Engineer: What makes this site hard to bind?

Analyst: It asks for two kinds of chemistry at once. The target is a cupin 2 conserved barrel domain-containing protein from Aureobasidium, and the face in question sets aromatic residues (F22, W24, Y32) among charged ones: R6, R14 and R27 are basic, E10, D26 and E94 acidic. A binder has to cover the greasy part without burying a charge that goes unanswered.

Engineer: And the two chains?

Analyst: Both are numbered straight along the sequence shown, not by an antibody scheme.

Target: MAPKSRKEAEAEVRGWGFSHVFTWTDRPNAHYPPHTHAGVTTHLVLKGSLTLTYPDDPDPRKEQCHVGDRFDVDANKCHEVWIGPEGCTYVIGE
Starting nanobody: QVQLQESGGGLVQAGGSLRLSCAKSGRTDSNYIMGWFRQAPGKEREFVAAIMWLIDGPNYADSVKGRFTILRDKGMNTAYLQMNSLEPEDTAVYYCAAMRSMLEEDYEDAFWGQGTQVTVSS

The two are predicted to dock like this:
């Protein structure tokens, strides 16, 4: 699937109803230990990949996200992220 | 309109520490990323560190990881770069930036500080 431009992806995320929209890049293999955010956040992958899990779920599963994938994290939902070997660029909406 | 003012640069001996500050004023409408970059004479400007203003999640260049720490204080509208274990190769003008995107083609849309000189003597 051809990647969206930043402007196209940010417009899509704004169309989902998020007002604070920006584009973030993580370095290869970065690791975000289990953490929470006060508000709902959305993520739309533009480049690279990441793996997501919800460690407080009863049977936590790892979910891989690639270019074009969206994942949302509920307010105060504990989540953990591993950035893929090529890094990951994604639009964040909150 | 966002305005940025860096401070805290100076001369320090190798192995020493400095803390840079970047005070942000003005509207903060769409620039949710605060970044630090540096440029040595005759070299291209390079990324040092970035942090999202509202969400924790700092990112560092490999050359500074473990030595530098980016921090922000939302109540004071200030970002910091704590630089430890400084080496002569860290000598550069350090710039802070308020950014909407970490893609290089979007850097020209960011707001940039004037820069502060850091000189590390051997």
């Amino acid at each position: 699937m051809a990647p969206k431009s930043r402007k196209e992806a940010e417009a899509e995320v704004r169309g989902w109803g998020f007002s604070h929209v920006f584009t973030w890049t993580d370095r290869p293999n970065a690791h975000y230990p289990p953490h929470t955010h006060a508000g709902v956040t959305t993520h739309l992958v533009l480049k690279g990949s990441l793996t997501l899990t919800y460690p407080d779920d009863p049977d936590p599963r790892k979910e891989q996200c690639h270019v074009g994938d969206r994942f949302d994290v509920d307010a105060n939902k504990c989540h953990e992220v591993w950035i893929g070997p090529e890094g990951c660029t994604y639009v964040i909406g909150e | 309109q966002v305005q940025l003012q860096e401070s805290g640069g100076g001369l320090v001996q190798a192995g020493g520490s400095l803390r840079l500050s970047c005070a942000k004023s003005g509207r903060t409408d769409s620039n949710y990323i605060m970044g630090w970059f540096r440029q040595a004479p005759g070299k291209e400007r390079e990324f040092v560190a970035a942090i999202m203003w509202l969400i924790d999640g700092p990112n560092y260049a490999d050359s500074v990881k473990g030595r530098f720490t980016i921090l922000r204080d939302k109540g004071m509208n200030t970002a910091y770069l704590q630089m430890n274990s400084l080496e002569p190769e860290d000598t550069a003008v350090y710039y802070c930036a308020a950014m909407r995107s970490m893609l290089e083609e979007d850097y020209e849309d960011a707001f940039w500080g004037q820069g502060t000189q850091v000189t590390v003597s051997s």

Everything said here about structure and binding is computed: plausible estimates from modelled complexes, with nothing measured. The starting nanobody has no confidently predicted pose, so at first there are no contacts to reason from.

Engineer: First round, then. What's the effect of M102→L, in CDR3, on binding to the target?

Analyst: Negative, by prediction. The substitution trades one greasy side chain for another of similar size, and neither version settles into a trustworthy pose. The contacts therefore can't explain the drop. The starting design stays the current lead.

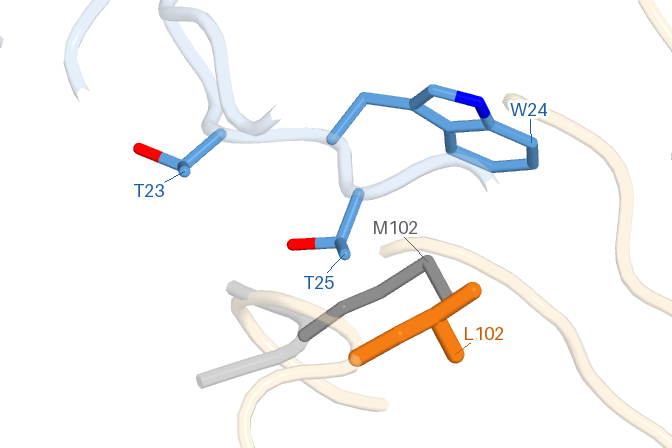
The binder's M102→L, with the old side chain in gray, the new one in orange and the target's T23, W24 and T25 in blue. These views use one predicted model apiece and draw its polar contacts as dashes; the text counts only contacts that most of the models share.

Engineer: Weaker or stronger: the binder with I51→E/L103→I, one change in CDR2 and one in CDR3?

Analyst: Weaker, as modelled. I51→E puts a negative charge where a greasy side chain was, while L103→I only changes the shape of one. Again there is no reliable pose before or after, so neither substitution can be singled out. The lead is unchanged.

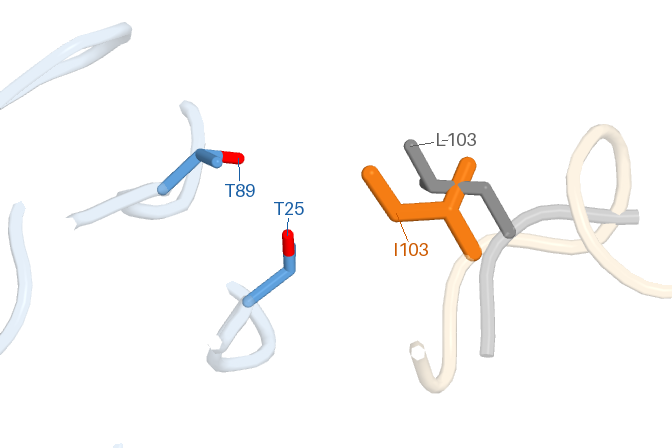
The binder's L103→I, with the old binder laid onto the new pose, near the target's T25 and T89.

Engineer: I55→L/G57→N/D109→E, two in CDR2 and one in CDR3: keep or toss, binding-wise?

Analyst: Keep; predicted binding improves by a large step, and a confident pose appears. In it, L55 lies against the target's H37, T41 and E94, N57 rests on Y32, and E109 forms a salt bridge with R6. Each contact makes chemical sense, but the three arrive together, so the gain can't be divided among them. This triple is the new lead.

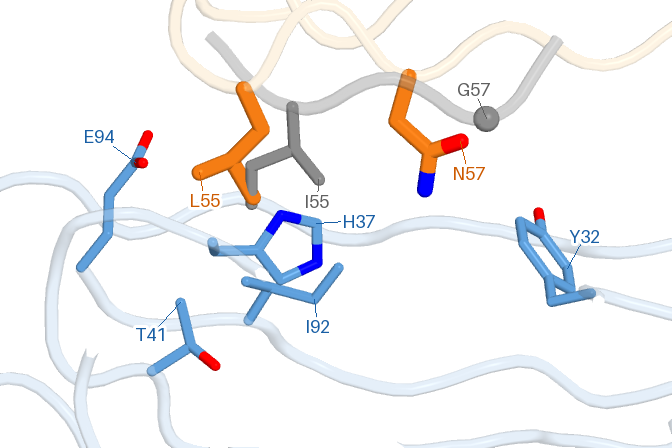
The binder's I55→L and G57→N beside the target's Y32, H37, T41, I92 and E94.

Engineer: With a pose to work from, any binding benefit from I33→F in CDR1?

Analyst: None predicted; it's a serious liability. In the lead, I33 packs against the target's F22 and W24. With phenylalanine there, the confident pose is gone. Perhaps the larger, flat ring doesn't fit the space isoleucine fills. The lead keeps I33.

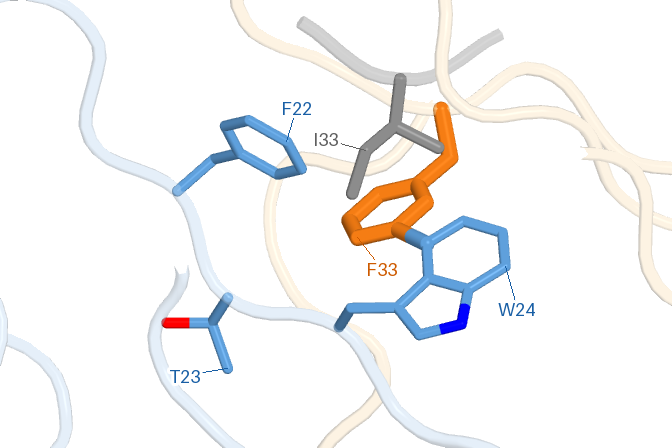
The binder's I33→F near the target's F22, T23 and W24.

Engineer: Next is N59→S/R100→Y/M102→I, the first in CDR2 and the others in CDR3. What would you expect it to do to the strength of binding, if anything?

Analyst: Probably weaken it, and by a lot. In the lead, N59 packs on the target's W24 and hydrogen-bonds to D26. R100 pairs with E10, though it also sits near the like-charged R6 and R14, and it touches F22. R100 and M102 both bond backbone to backbone with T23, and M102 covers W24. The new version has no confident pose. Three contact residues change at once, so the blame can't be assigned, and the lead stands.

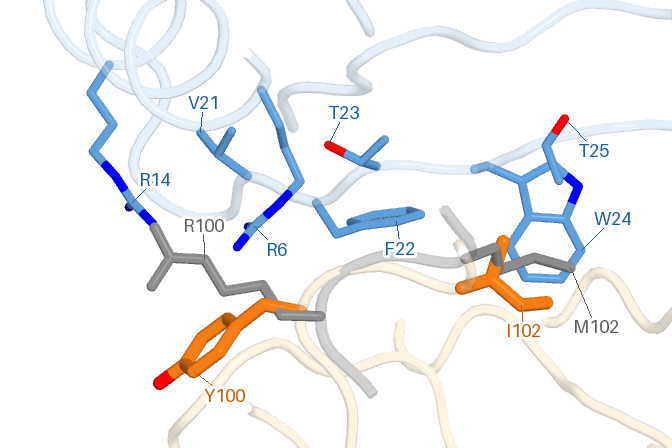
The binder's R100→Y and M102→I near the target's R6, R14, V21, F22, T23, W24 and T25.

Engineer: What's the effect of M52→L/M102→T/L103→S? That is one CDR2 residue and two in CDR3.

Analyst: Negative, with a large predicted loss. M52 packs on the target's F22, W24 and I92, M102 on W24, and L103 on R6, T23, K47 and T89. The replacements leave no dependable pose. Two of them put small polar side chains where greasy ones were, which may strip away cover, but the round can't say which matters most. The lead is unchanged.

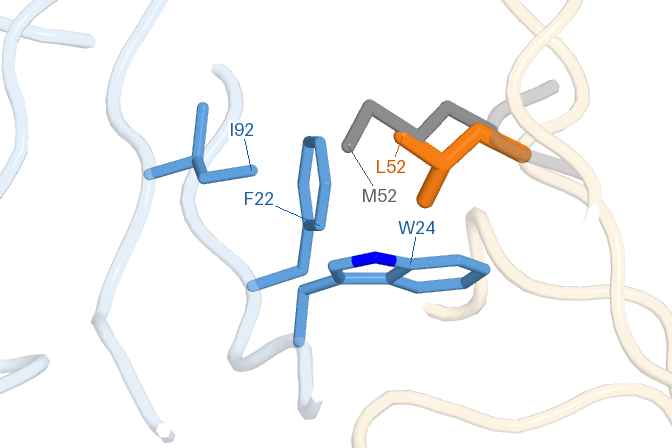
The binder's M52→L near the target's F22, W24 and I92.

Engineer: Weaker or stronger: the binder with P58→T, in CDR2?

Analyst: Stronger, by prediction. P58 has no steady contact with the target, and T58 makes only light contact with W24 and Y32. That is thin support for the gain, so the contacts don't really account for it. P58→T is carried forward in the new lead.

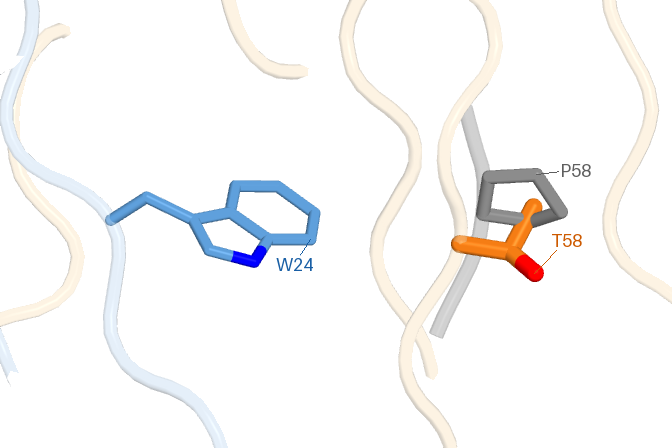
The binder's P58→T near the target's W24.

Engineer: On that lead, Y32→K/L54→S, in CDR1 and CDR2: keep or toss?

Analyst: Keep; binding is predicted to improve. K32 still lies along the target's H20 and F22, as Y32 did. L54 packed on H20 and E94, whereas S54 hydrogen-bonds to E94. A polar group may suit that acidic neighbor better than a greasy one. S101 loses its packing on R6, evidently at no net cost. The two substitutions aren't separated, and both enter the lead.

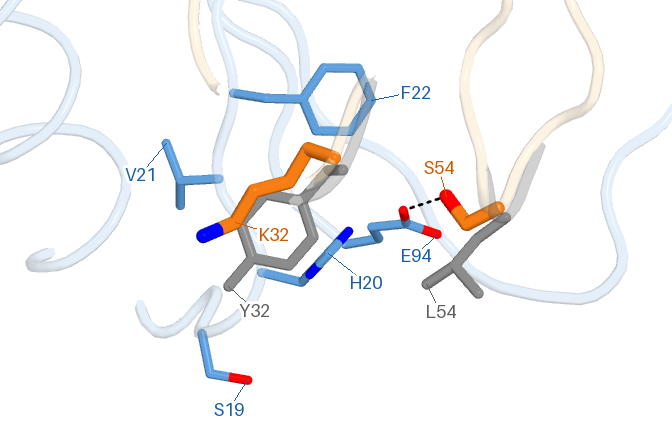
The binder's Y32→K and L54→S near the target's S19, H20, V21, F22 and E94.

Engineer: Any binding benefit from K32→I/I51→D, again one in CDR1 and one in CDR2?

Analyst: None expected; the pair is a liability. I32 gives up the target's H20 and only grazes F22, while residue 51 stays at the edge of W24 whether it is isoleucine or aspartate. L55 gains contact with I92 and N57 with W24, yet that doesn't rescue the design. The shorter reach at 32 is a possible reason, though the new charge at 51 could contribute. K32 and I51 stay in the lead.

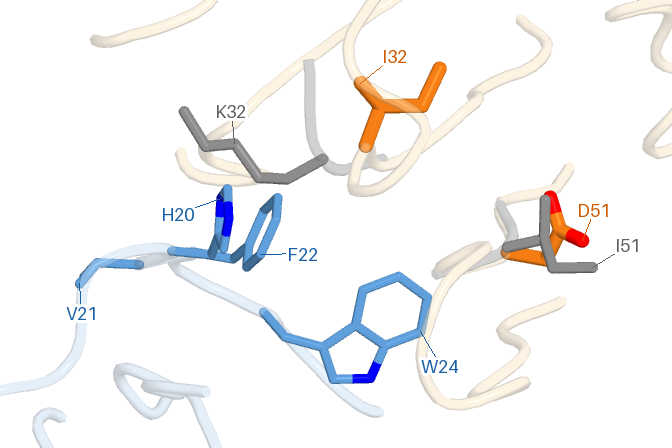
The binder's K32→I and I51→D near the target's H20, V21, F22 and W24.

Engineer: What would you expect S101→N, in CDR3, to do to the strength of binding?

Analyst: Probably weaken it. N101 actually packs more fully on the target's R6 and T23 than S101, which only brushes them. But its neighbor R100 loses both its salt bridge with E10 and its backbone bond with T23. The bulkier side chain may push the loop out of place, costing more than it adds. The lead keeps S101.

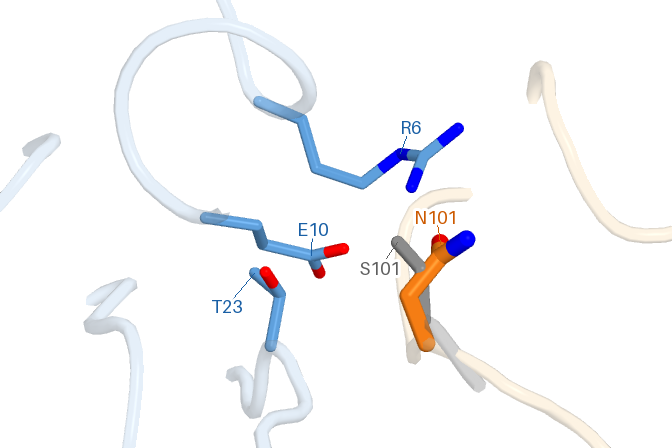
The binder's S101→N near the target's R6, E10 and T23.

Engineer: M52→I, in CDR2. The effect?

Analyst: Positive, as computed. I52 still packs on the target's F22 and W24 but lets go of I92, which L55 now covers. N57 also reaches W24, and the backbone of Y60, in the framework, hydrogen-bonds to R27. A more compact greasy side chain may let the rest of the loop sit closer. M52→I joins the lead.

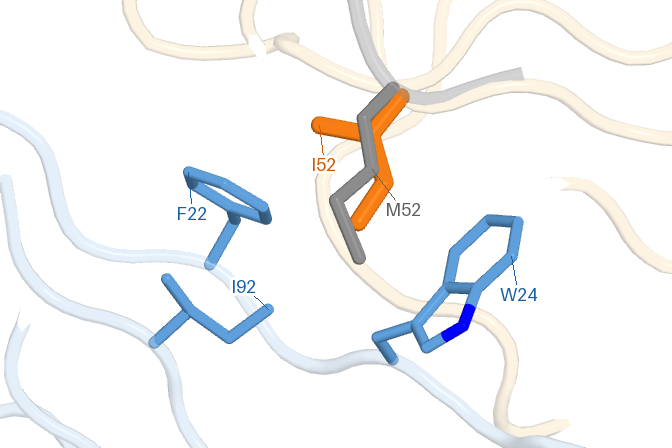
The binder's M52→I near the target's F22, W24 and I92.

Engineer: Weaker or stronger: N31→L/S101→N/L103→V, with one in CDR1 and two in CDR3?

Analyst: Weaker, in the model. Residue 31 has no steady contact either way. N101 gains a hydrogen bond to the backbone of the target's T23, but V103 keeps T23 and loses R6. Elsewhere, R100 drops its backbone bond with T23, M102 its packing on T25, and D106 its packing on R6. New contacts, including F47 on R27, don't make up for this. The round can't apportion the loss, and the lead holds.

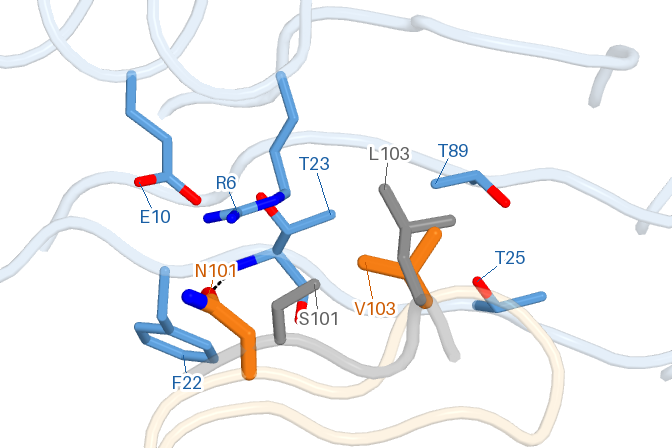
The binder's S101→N and L103→V near the target's R6, E10, F22, T23, T25 and T89.

Engineer: R100→H, in CDR3: keep or toss?

Analyst: Either; predicted binding is about the same. H100 keeps the backbone bond with the target's T23. It gives up the salt bridge with E10, but also the crowding of R100 against the like-charged R6 and R14, and it hydrogen-bonds to R6 instead. Those gains and losses may roughly cancel. With no improvement, the lead retains R100.

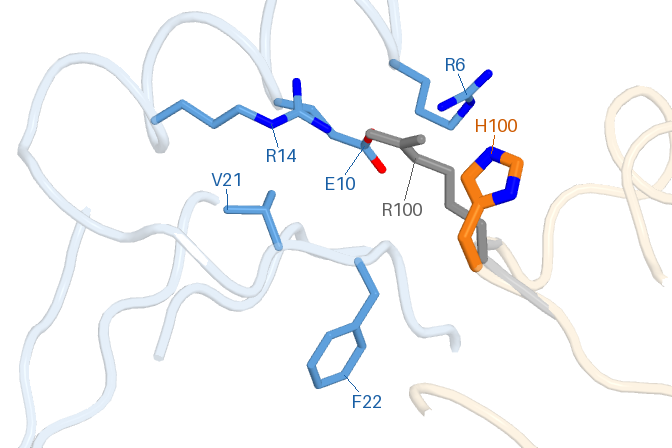
The binder's R100→H near the target's R6, E10, R14, V21 and F22.

Engineer: Any binding benefit from T58→L/M102→Q/D106→Y, the first in CDR2 and the others in CDR3?

Analyst: None; the model shows a heavy loss. Q102 still packs on the target's W24 and T25 but loses the backbone bond with T23. Y106 touches R6 and E10, but D106's salt bridge with R6 is gone, and so is E109's. Losing acidic partners for a basic residue is a plausible cost, though three substitutions share the result. The lead is unchanged.

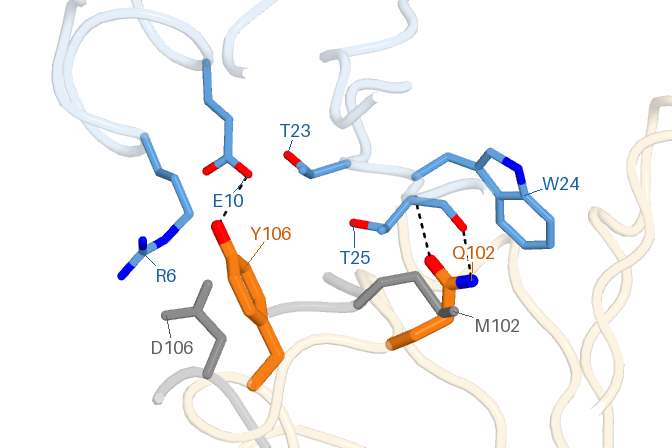
The binder's M102→Q and D106→Y near the target's R6, E10, T23, W24 and T25.

Engineer: M102→T alone, then. What would you expect it to do to the strength of binding?

Analyst: Probably weaken it, and badly. T102 keeps the backbone bond with the target's T23 and the packing on W24, and even adds a hydrogen bond to the backbone of T25. What it loses is M102's packing on T25. A smaller, more polar side chain probably covers this greasy spot less well. Here the substitution stands alone, so the loss belongs to it. M102 stays.

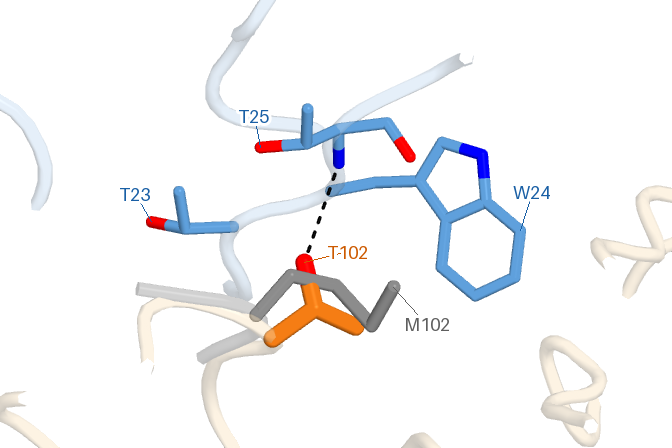
The binder's M102→T near the target's T23, W24 and T25.

Engineer: L55→N, in CDR2. The effect?

Analyst: Negative, and the predicted loss is large. L55 packs on the target's H37, T41 and I92, while N55 holds only H37, and N57 lets go of W24. Asparagine is polar and probably a poor match for I92. The lead keeps L55.

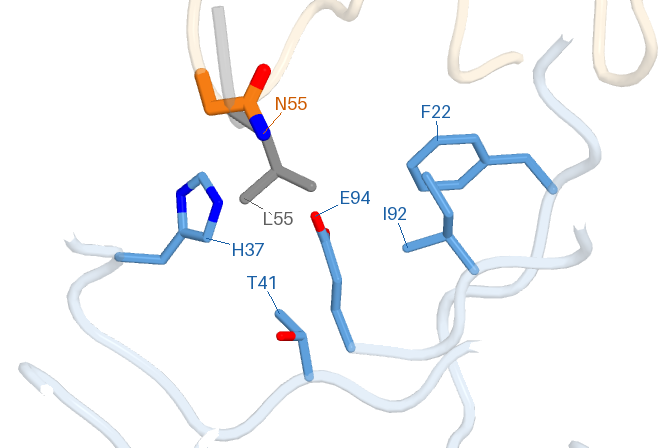
The binder's L55→N near the target's F22, H37, T41, I92 and E94.

Engineer: Weaker or stronger: the binder with N59→S, on its own this time?

Analyst: Weaker, by prediction. N59 packs on the target's W24 and R27 and hydrogen-bonds to the backbone of T25. S59 keeps only W24, perhaps because it is too short to do the rest. N59 remains in the lead.

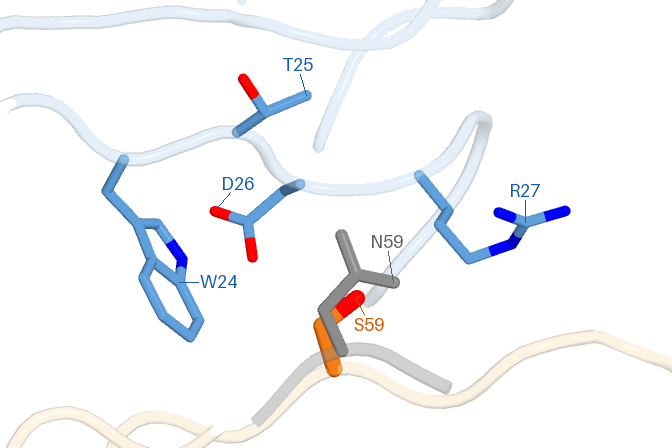
The binder's N59→S near the target's W24, T25, D26 and R27.

Engineer: And I33→V/N59→Q/L103→M, one substitution in each CDR: keep or toss?

Analyst: Toss; binding is predicted to worsen sharply. I33 on the target's F22 and W24, N59 on W24, R27 and T25, and L103 on R6 and T23 all belong to a confident pose, and this version has none. The substitutions are modest in character, so the fit at these positions may be tight, but none can be blamed alone. The lead stands.

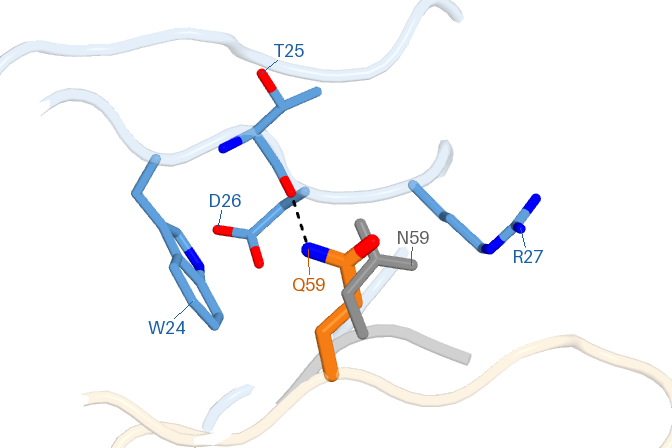
The binder's N59→Q near the target's W24, T25, D26 and R27.

Engineer: So which design is best overall?

Analyst: The one that has led since M52→I. It differs from the start by Y32→K, M52→I, L54→S, I55→L, G57→N, P58→T and D109→E, and is predicted to bind far better.

Best design: QVQLQESGGGLVQAGGSLRLSCAKSGRTDSNKIMGWFRQAPGKEREFVAAIIWSLDNTNYADSVKGRFTILRDKGMNTAYLQMNSLEPEDTAVYYCAAMRSMLEEDYEEAFWGQGTQVTVSS

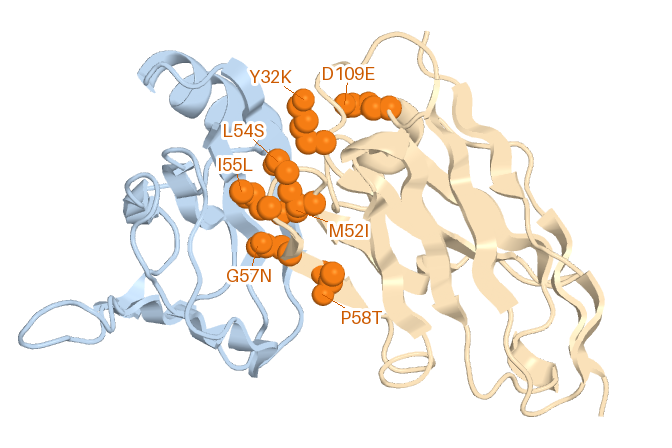
The whole final complex, with the target in pale blue, the binder in pale orange and the side chains that differ from the start as orange spheres.

Engineer: What do the predictions say this target wants from a binder?

Analyst: They favor a greasy core over the target's F22 and W24, made by I33, I52 and M102. M102 is the best supported, since threonine there does serious harm by itself. At 33, phenylalanine alone loses the pose, and valine fails in company. At 52, isoleucine beats methionine. Beside this core, L55 should stay greasy to cover T41 and I92, because asparagine is much worse.

Around the core, polar side chains need the right length. N59 reaches the backbone of T25 where serine falls short. K32 lies along H20 and F22, and S54 answers E94, though those two were only tested together.

Toward R6, the predictions favor acids: D106 and E109 both form salt bridges with it, though neither has been tested alone. Position 100 is more forgiving, with arginine and histidine about equal. L103 also packs there, and every replacement tried came in a losing combination, so its own weight is unproven.

What to avoid is polar substitution at 55 or 102, a bulkier ring at 33, and asparagine at 101, which gains contacts of its own while its neighbor R100 loses some. An acid at 51 appears only in losing pairs, so it is a doubtful choice rather than a proven fault.